# Designing a nanobody against a Mesorhizobium DUF982 protein

The target is a DUF982 domain-containing protein from Mesorhizobium.

Target sequence: MARTRRFRKPIVVQPGRIDRDRVVLSVSDAAEVLLKDWPTPASKTRLAAIAACLAVIRGDKPPRVARQAFIVAAKDARILLGEQI

Starting nanobody, numbered sequentially along the chain: EVQLVESGGGLVQPGGSLRLSCAASGRIDSNDAMAWYRQAPGKGRELVAGIVNGRFTRYADSVKGRFTISRDNAKNTLYLQMNSLRPEDTAVYYCAAASPYSTGGRVYRESDMEYWGQGTLVTVSS

Predicted complex (target, then binder):
Amino acid sequence: MARTRRFRKPIVVQPGRIDRDRVVLSVSDAAEVLLKDWPTPASKTRLAAIAACLAVIRGDKPPRVARQAFIVAAKDARILLGEQI
Amino acid sequence: EVQLVESGGGLVQPGGSLRLSCAASGRIDSNDAMAWYRQAPGKGRELVAGIVNGRFTRYADSVKGRFTISRDNAKNTLYLQMNSLRPEDTAVYYCAAASPYSTGGRVYRESDMEYWGQGTLVTVSS
Repeated sequence: MARTRRFRKPIVVQPGRIDRDRVVLSVSDAAEVLLKDWPTPASKTRLAAIAACLAVIRGDKPPRVARQAFIVAAKDARILLGEQI
Repeated sequence: EVQLVESGGGLVQPGGSLRLSCAASGRIDSNDAMAWYRQAPGKGRELVAGIVNGRFTRYADSVKGRFTISRDNAKNTLYLQMNSLRPEDTAVYYCAAASPYSTGGRVYRESDMEYWGQGTLVTVSS
């Protein structure tokens, strides 16, 4: 029924422009940011995070795998501020 | 339903200070963004400052170092401390809020703001 895999704690990313600031609440939010608003589209960590999100959506991995991969990619892209909220 | 009510506007001399308040009625989630916008005569409305989770702040370049946004979750109130005020800060200041659940996580686009206050006028003049 619900296709959204929620994170226990949201992730706040600030990619540069204020109007791109995002509160990431779920695996599908993370996938959308990775696909549509990513500042470094060619990065290997972005591609790994996309793969992790797909694995969670397919039911192969728990949401925390996508959350962690997204954090790694966001740190690499320098859009993650501080420790997670 | 959330309603936002601004207060604290007024007339102040250049170099002076004002503190704006925005009282929210209804539930605002800790992950919601709250923001101050302003509209000067003849200009479009622009973001002044925003805050998510009481922690993650953003400021327009024109106000960095002079303005401080904060949120008191216990009082359900957003503040804007404005120091070193200049004539170009003269505007109607609006409180706004956005839910990331309604916007796919976007929080500071003017068009994504779900709730707006009525505005409070700040005039900086000698």

All structures and binding effects here are computed predictions, not experimental measurements.

## N53F+P100I

What happens when CDR2 gains a phenylalanine and CDR3 an isoleucine?

Prediction: The pair is predicted to improve binding, and this variant becomes the parent sequence. Binder Asn53 lay against target Ile85, whereas Phe53 meets target Pro10, Val12, Val23 and Gln84, a mostly nonpolar patch suited to a ring. Binder Ile100 keeps proline's contact with target Val23 but loses Leu25. Neither replacement can take the credit alone.

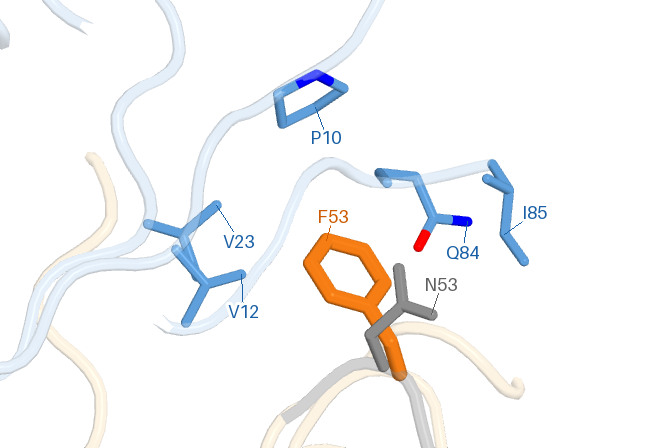
N53F, with the old side chain gray, the new one orange, and target Pro10, Val12, Val23, Gln84 and Ile85 blue. Here and below, any dashes link polar atoms that lie close in one sampled model; the text goes by what most predictions agree on, which may be fewer bonds.

## R55W

How does tryptophan fare in place of Arg55 in CDR2?

Prediction: It ranks far lower. Arginine only grazes target Glu83 and Ile85, yet with tryptophan no reliable binding pose emerges. The bulky ring may be hard to accommodate, though the contacts do not establish why.

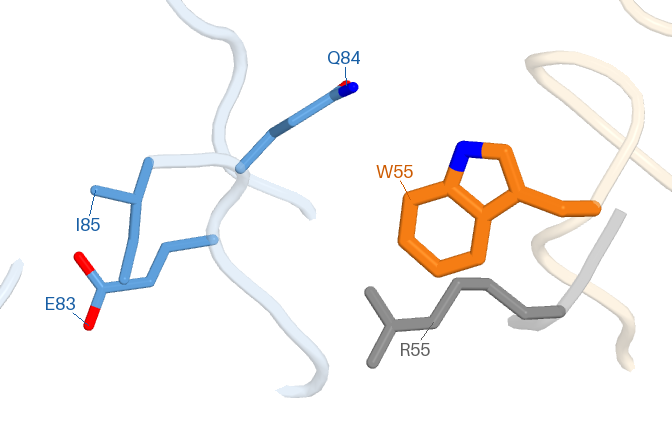
R55W beside target Glu83, Gln84 and Ile85.

## R109S

What if Arg109 in CDR3 shrinks to serine?

Prediction: The variant is predicted to bind worse. Arginine rests against target Asp19 and hydrogen-bonds to its backbone, while serine makes no lasting contact. That loss seems to outweigh any relief of repulsion from target Arg20.

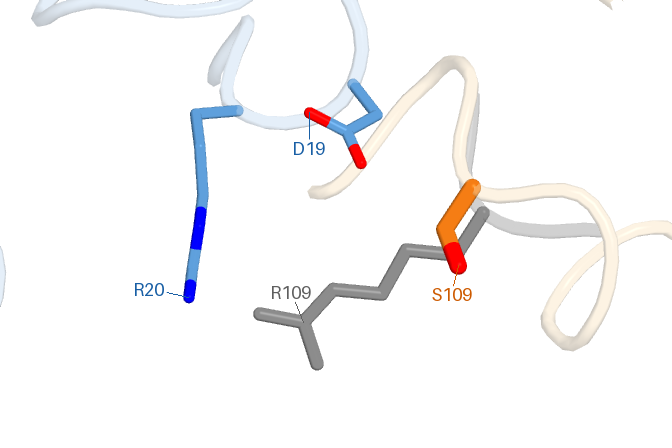
R109S near target Asp19 and Arg20.

## R106E+Y108D

What do two acidic replacements in CDR3 do?

Prediction: The predicted effect is strongly negative, with no dependable pose. In the parent sequence, Arg106 contacts target Arg22, and Tyr108 lies against target Ile18 and Asp21. Swapping the ring for a carboxylate could remove packing and repel target Asp21, but either replacement might be responsible.

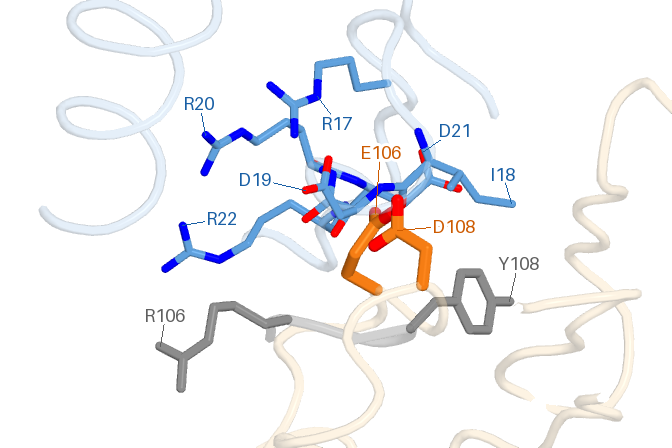
R106E+Y108D laid onto the earlier design's pose, beside target Arg17 through Arg22.

## G54N

Does it matter if Gly54 in CDR2 becomes asparagine?

Prediction: The ranking is about the same, so glycine stays. Neither residue makes a sustained contact with the target.

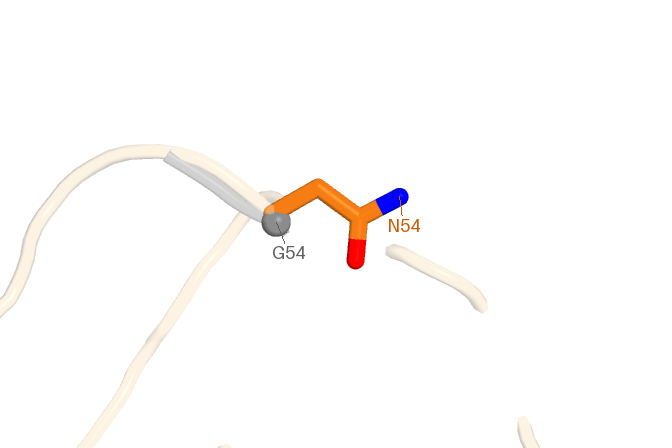
G54N, with no target residue close enough to draw.

## F56Y

What does adding a hydroxyl to Phe56 in CDR2 do?

Prediction: Predicted binding is essentially unchanged, and phenylalanine is retained. Both rings sit against target Val12, Leu81 and Gly82, suggesting that the hydroxyl adds little to the shared aromatic packing.

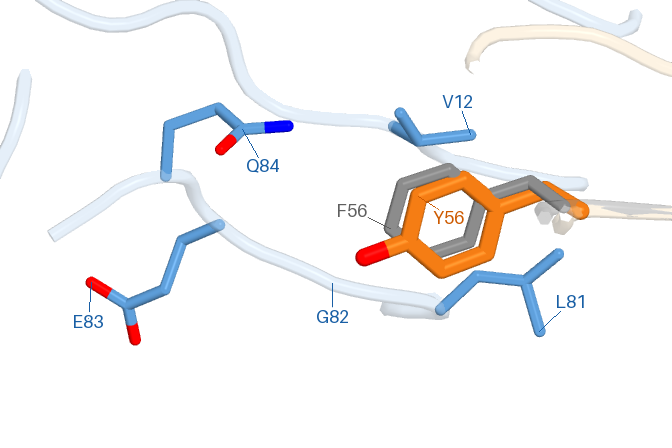
F56Y with target Val12 and Leu81 through Gln84.

## G105V

What follows when Gly105 in CDR3 becomes valine?

Prediction: This variant underperforms badly in silico and cannot be placed reliably on the target. Glycine forms a backbone-to-backbone hydrogen bond with Val23 in a target strand. A branched side chain probably obstructs that close approach or disfavors the loop shape it needs.

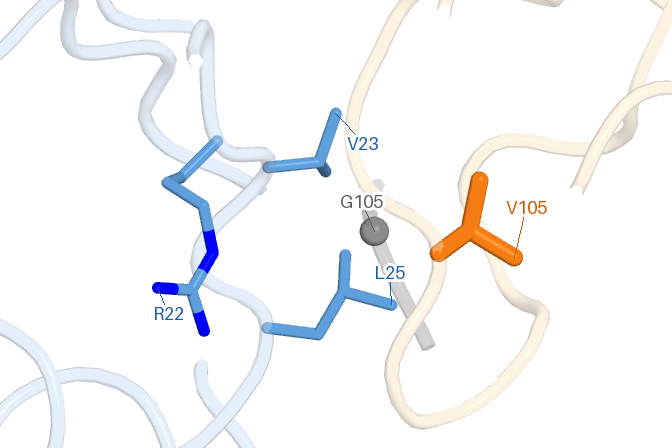
G105V near target Arg22, Val23 and Leu25.

## R55N+G104D

How do asparagine in CDR2 and aspartate in CDR3 fare together?

Prediction: They rank about level with the parent sequence and are not adopted. Binder Asn55 gives up only arginine's glancing contacts, and binder Asp104 preserves glycine's backbone hydrogen bond to target Arg22. That bond apparently does not require glycine.

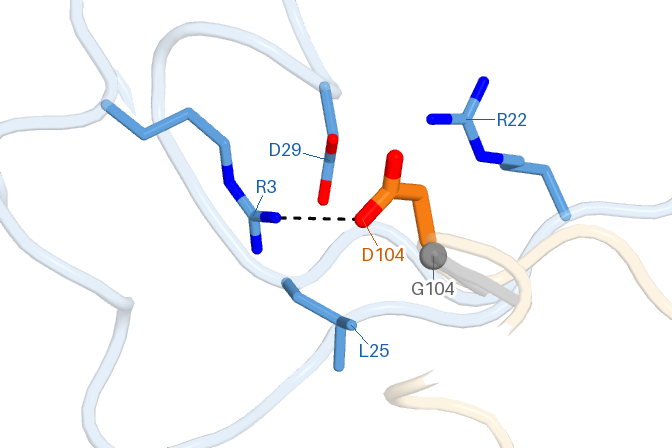
G104D among target Arg3, Arg22, Leu25 and Asp29.

## R58Y

What if tyrosine replaces Arg58 in CDR2?

Prediction: The replacement is predicted to impair binding severely. Arginine forms a salt bridge with target Asp21, hydrogen-bonds to the backbone of target Gly16 and touches target Ile18. Tyrosine yields no trustworthy pose, perhaps because a rigid, neutral ring cannot reproduce those polar links.

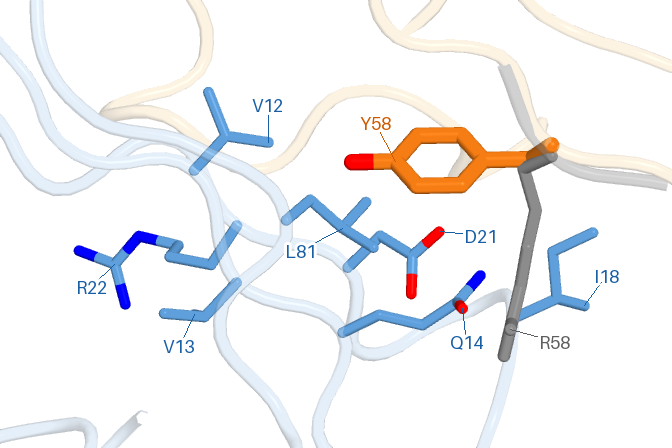
R58Y with target residues including Gln14, Ile18 and Asp21.

## S99N

What comes of exchanging Ser99 in CDR3 for asparagine?

Prediction: The variant ranks higher and becomes the parent sequence. Neither residue steadily touches the target. Elsewhere, binder Val52 gains contact with target Val12, while binder Arg58 loses packing against target Asp21 but keeps the salt bridge. An indirect effect on loop shape is possible, but the contacts offer no clear explanation.

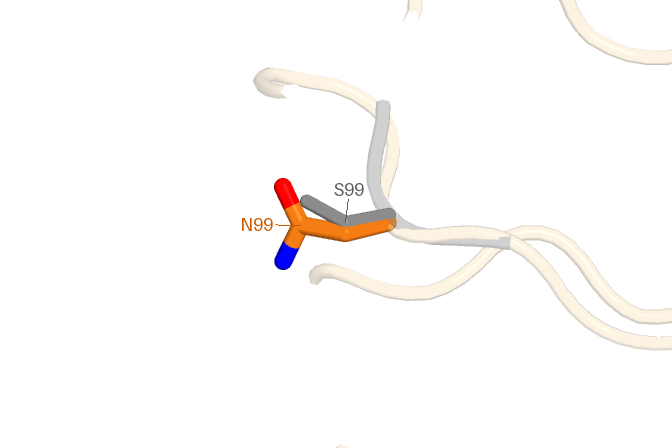
S99N, with no target residue near enough to show.

## D112N

What happens when Asp112 in CDR3 loses its charge?

Prediction: The predicted effect is neutral, so aspartate remains. Neither side chain engages the target consistently. Nearby contacts shuffle without net benefit: binder Arg106 gains a salt bridge to target Glu32, for example, and binder Val107 shifts from target Asp21 to Val23.

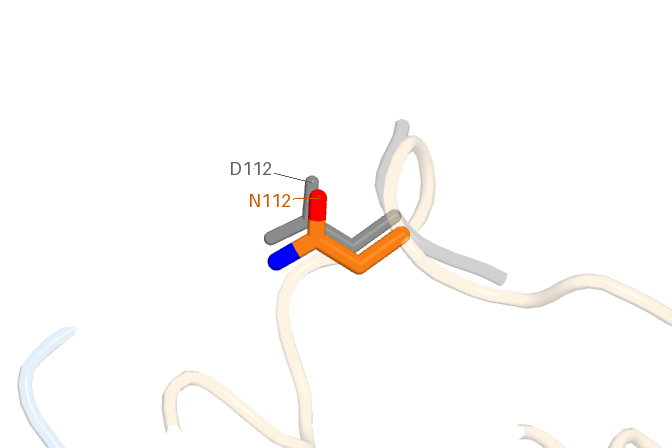
D112N, with no target residue within drawing range.

## F56V

How does valine compare with the binder's Phe56?

Prediction: It is predicted to bind far worse. Valine still reaches target Val12, Leu81 and Gly82, but probably covers them less fully than a ring does. Neighboring binder Thr57 also loses its backbone hydrogen bond to target Gln14. Touching the same residues need not mean fitting equally well.

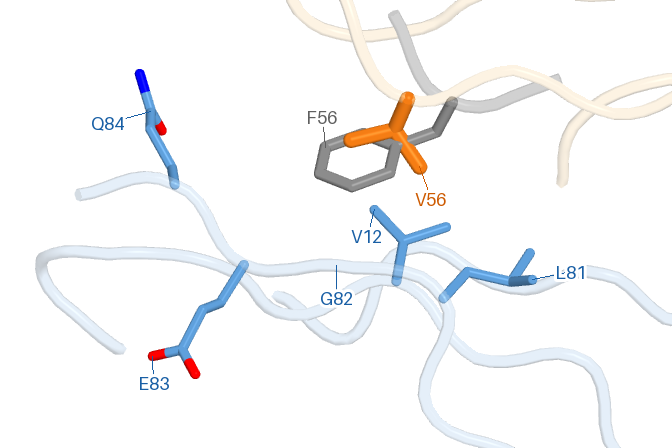
F56V beside target Val12 and Leu81 through Gln84.

## F53L

What if leucine takes the place of the binder's Phe53?

Prediction: Leucine underperforms in silico. It retains target Pro10 but loses Val12, Val23 and Gln84. Hydrophobic character alone seems insufficient without the ring's ability to span the patch.

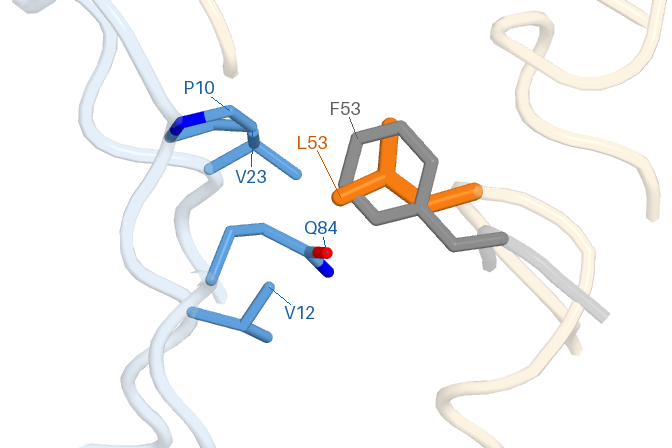
F53L with target Pro10, Val12, Val23 and Gln84.

## R58K

How does lysine, also positively charged, compare with the binder's Arg58?

Prediction: It ranks much lower. Lysine lies against target Ile18 and Asp21, but makes neither the salt bridge nor the hydrogen bond to target Gly16. The geometry of arginine's polar group appears to matter more than charge alone.

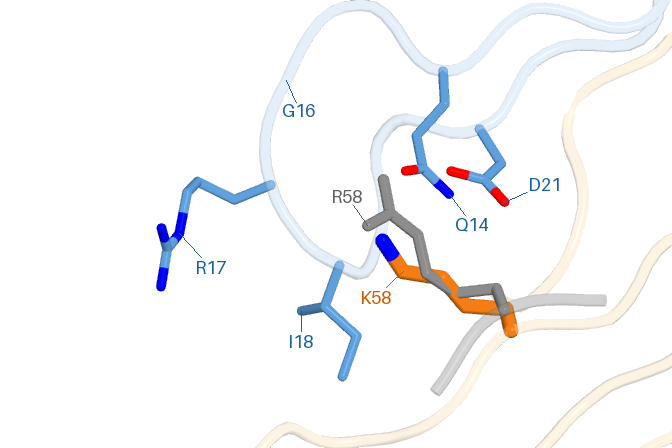
R58K near target Gln14, Gly16, Arg17, Ile18 and Asp21.

## F56K+Y59M

What do lysine and methionine do in place of two CDR2 aromatics?

Prediction: Together they are predicted to impair binding greatly. Binder Lys56 keeps target Leu81 but loses Val12 and Gly82, while binder Met59, like tyrosine, only brushes target Ile18. A charge on the nonpolar patch is the likelier cause, although this variant does not isolate it.

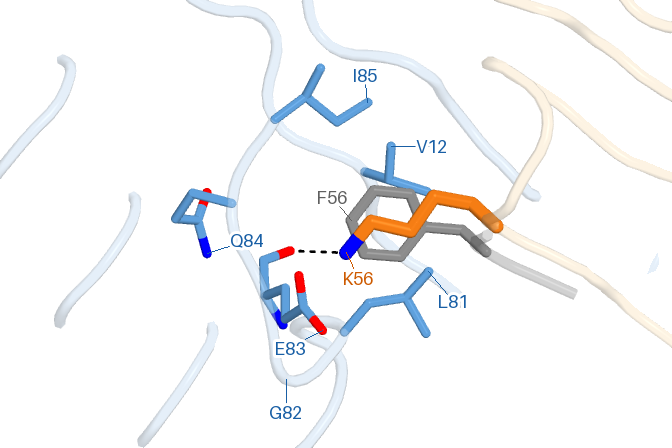
F56K alongside target Val12 and Leu81 through Ile85.

## R58F

What happens with phenylalanine at binder position 58?

Prediction: The variant underperforms by a wide margin in silico. The ring spreads across target Val12, Gln14, Ile18, Asp21 and Leu81, but arginine's hydrogen bond and salt bridge disappear. Covering polar groups without offering them a partner may cost more than the added packing returns.

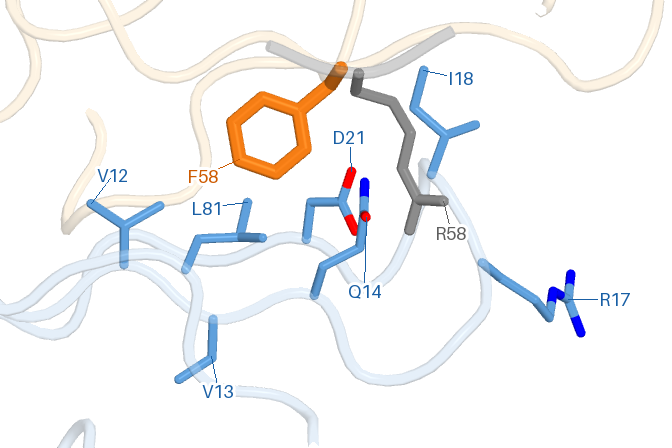
R58F among target residues including Val12, Gln14, Ile18, Asp21 and Leu81.

## F56Y+I100P

What if tyrosine at binder position 56 accompanies a return to proline at 100?

Prediction: The combination is predicted to bind much worse. Tyr56 keeps the ring's contacts and adds a hydrogen bond to target Gln84, and Pro100 still touches target Val23. However, binder Val52 loses target Val12, and binder Phe53 loses target Gln84. Since F56Y alone is neutral in an earlier parent sequence, suspicion falls on proline, which may constrain CDR3 unfavorably.

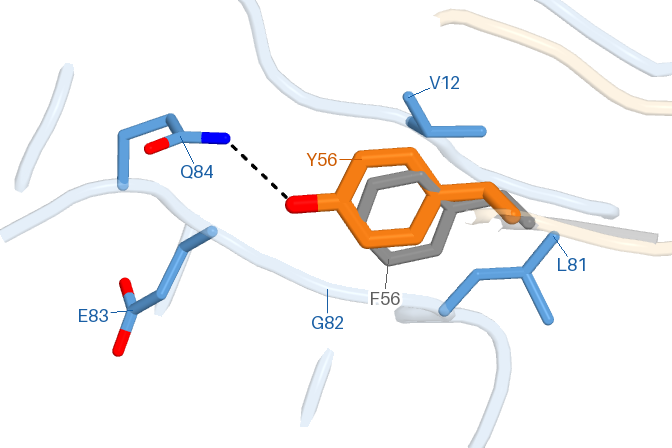
F56Y near target Val12, Leu81, Gly82, Glu83 and Gln84.

## R58S

How does serine fare in place of the binder's Arg58?

Prediction: It outperforms arginine in silico and joins the parent sequence. Serine gives up the salt bridge and the bond to target Gly16, but hydrogen-bonds to target Gln14 and Asp21 while still touching Ile18. Among other shifts, binder Leu47 gains contact with target Asp19, and binder Arg106 forms a salt bridge with target Glu32. Well-placed hydrogen bonds may be what separates serine and arginine from the other residues tried here.

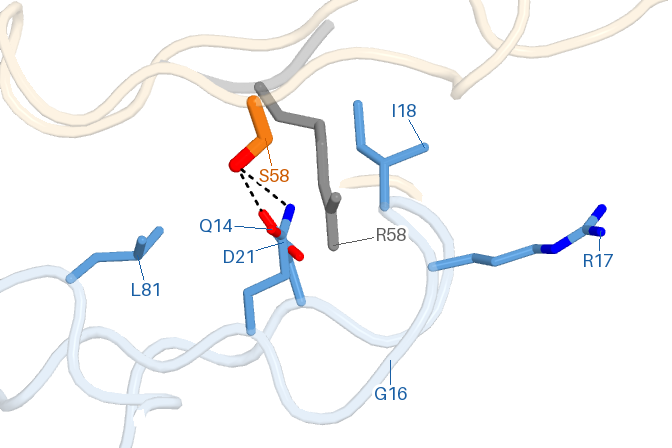
R58S with target residues including Gln14, Gly16, Ile18 and Asp21.

## Y108F

What does removing the hydroxyl from Tyr108 in CDR3 do?

Prediction: The predicted effect is negative, so tyrosine stays. Both rings rest against target Ile18 and Asp21, and no hydrogen bond is seen to be lost. The contacts leave this result unexplained.

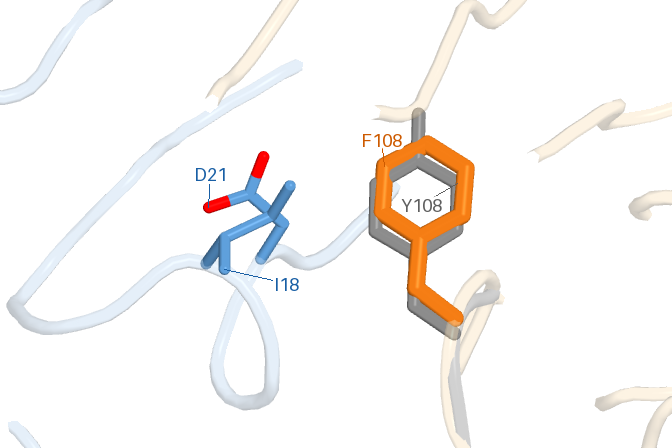
Y108F beside target Ile18 and Asp21.

## The final design: N53F+R58S+S99N+P100I

The best design carries these four replacements. It ranks far higher than the starting nanobody, and its interface is predicted with confidence.

Final sequence: EVQLVESGGGLVQPGGSLRLSCAASGRIDSNDAMAWYRQAPGKGRELVAGIVFGRFTSYADSVKGRFTISRDNAKNTLYLQMNSLRPEDTAVYYCAAANIYSTGGRVYRESDMEYWGQGTLVTVSS

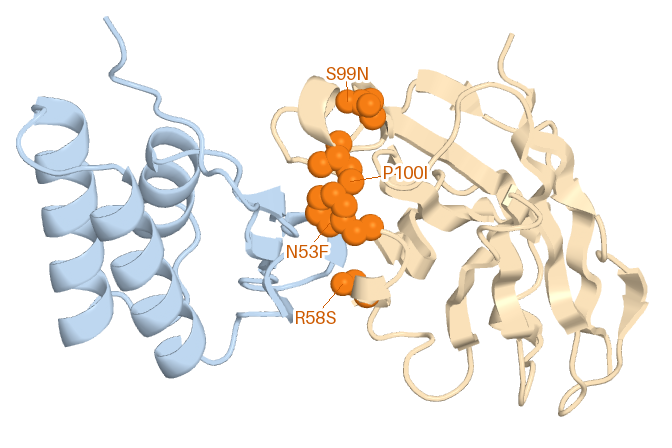
The final complex, with the target pale blue, the binder pale orange and side chains that differ from the start as orange spheres.

## What this target wants from a binder

The predictions favor aromatic rings at binder positions 53 and 56, covering the nonpolar surface formed by target Pro10, Val12, Val23 and Leu81. At binder position 58 they favor a well-placed hydrogen-bonding group, with serine, which engages target Gln14 and Asp21, ahead of arginine.

In CDR3, they favor Gly105 for backbone pairing with target Val23, Tyr108 against target Ile18 and Asp21, and arginine over serine at 109. Binder Asn99 is preferred despite having no steady contact, and Ile100 is probably a better choice than proline.

The predictions argue against smaller aliphatic residues at binder positions 53 and 56, lysine or aromatic rings at 58, tryptophan at 55, valine at 105 and phenylalanine at 108. Charged residues in place of the rings at 56 and 108 also look unfavorable, though that evidence comes only from paired replacements.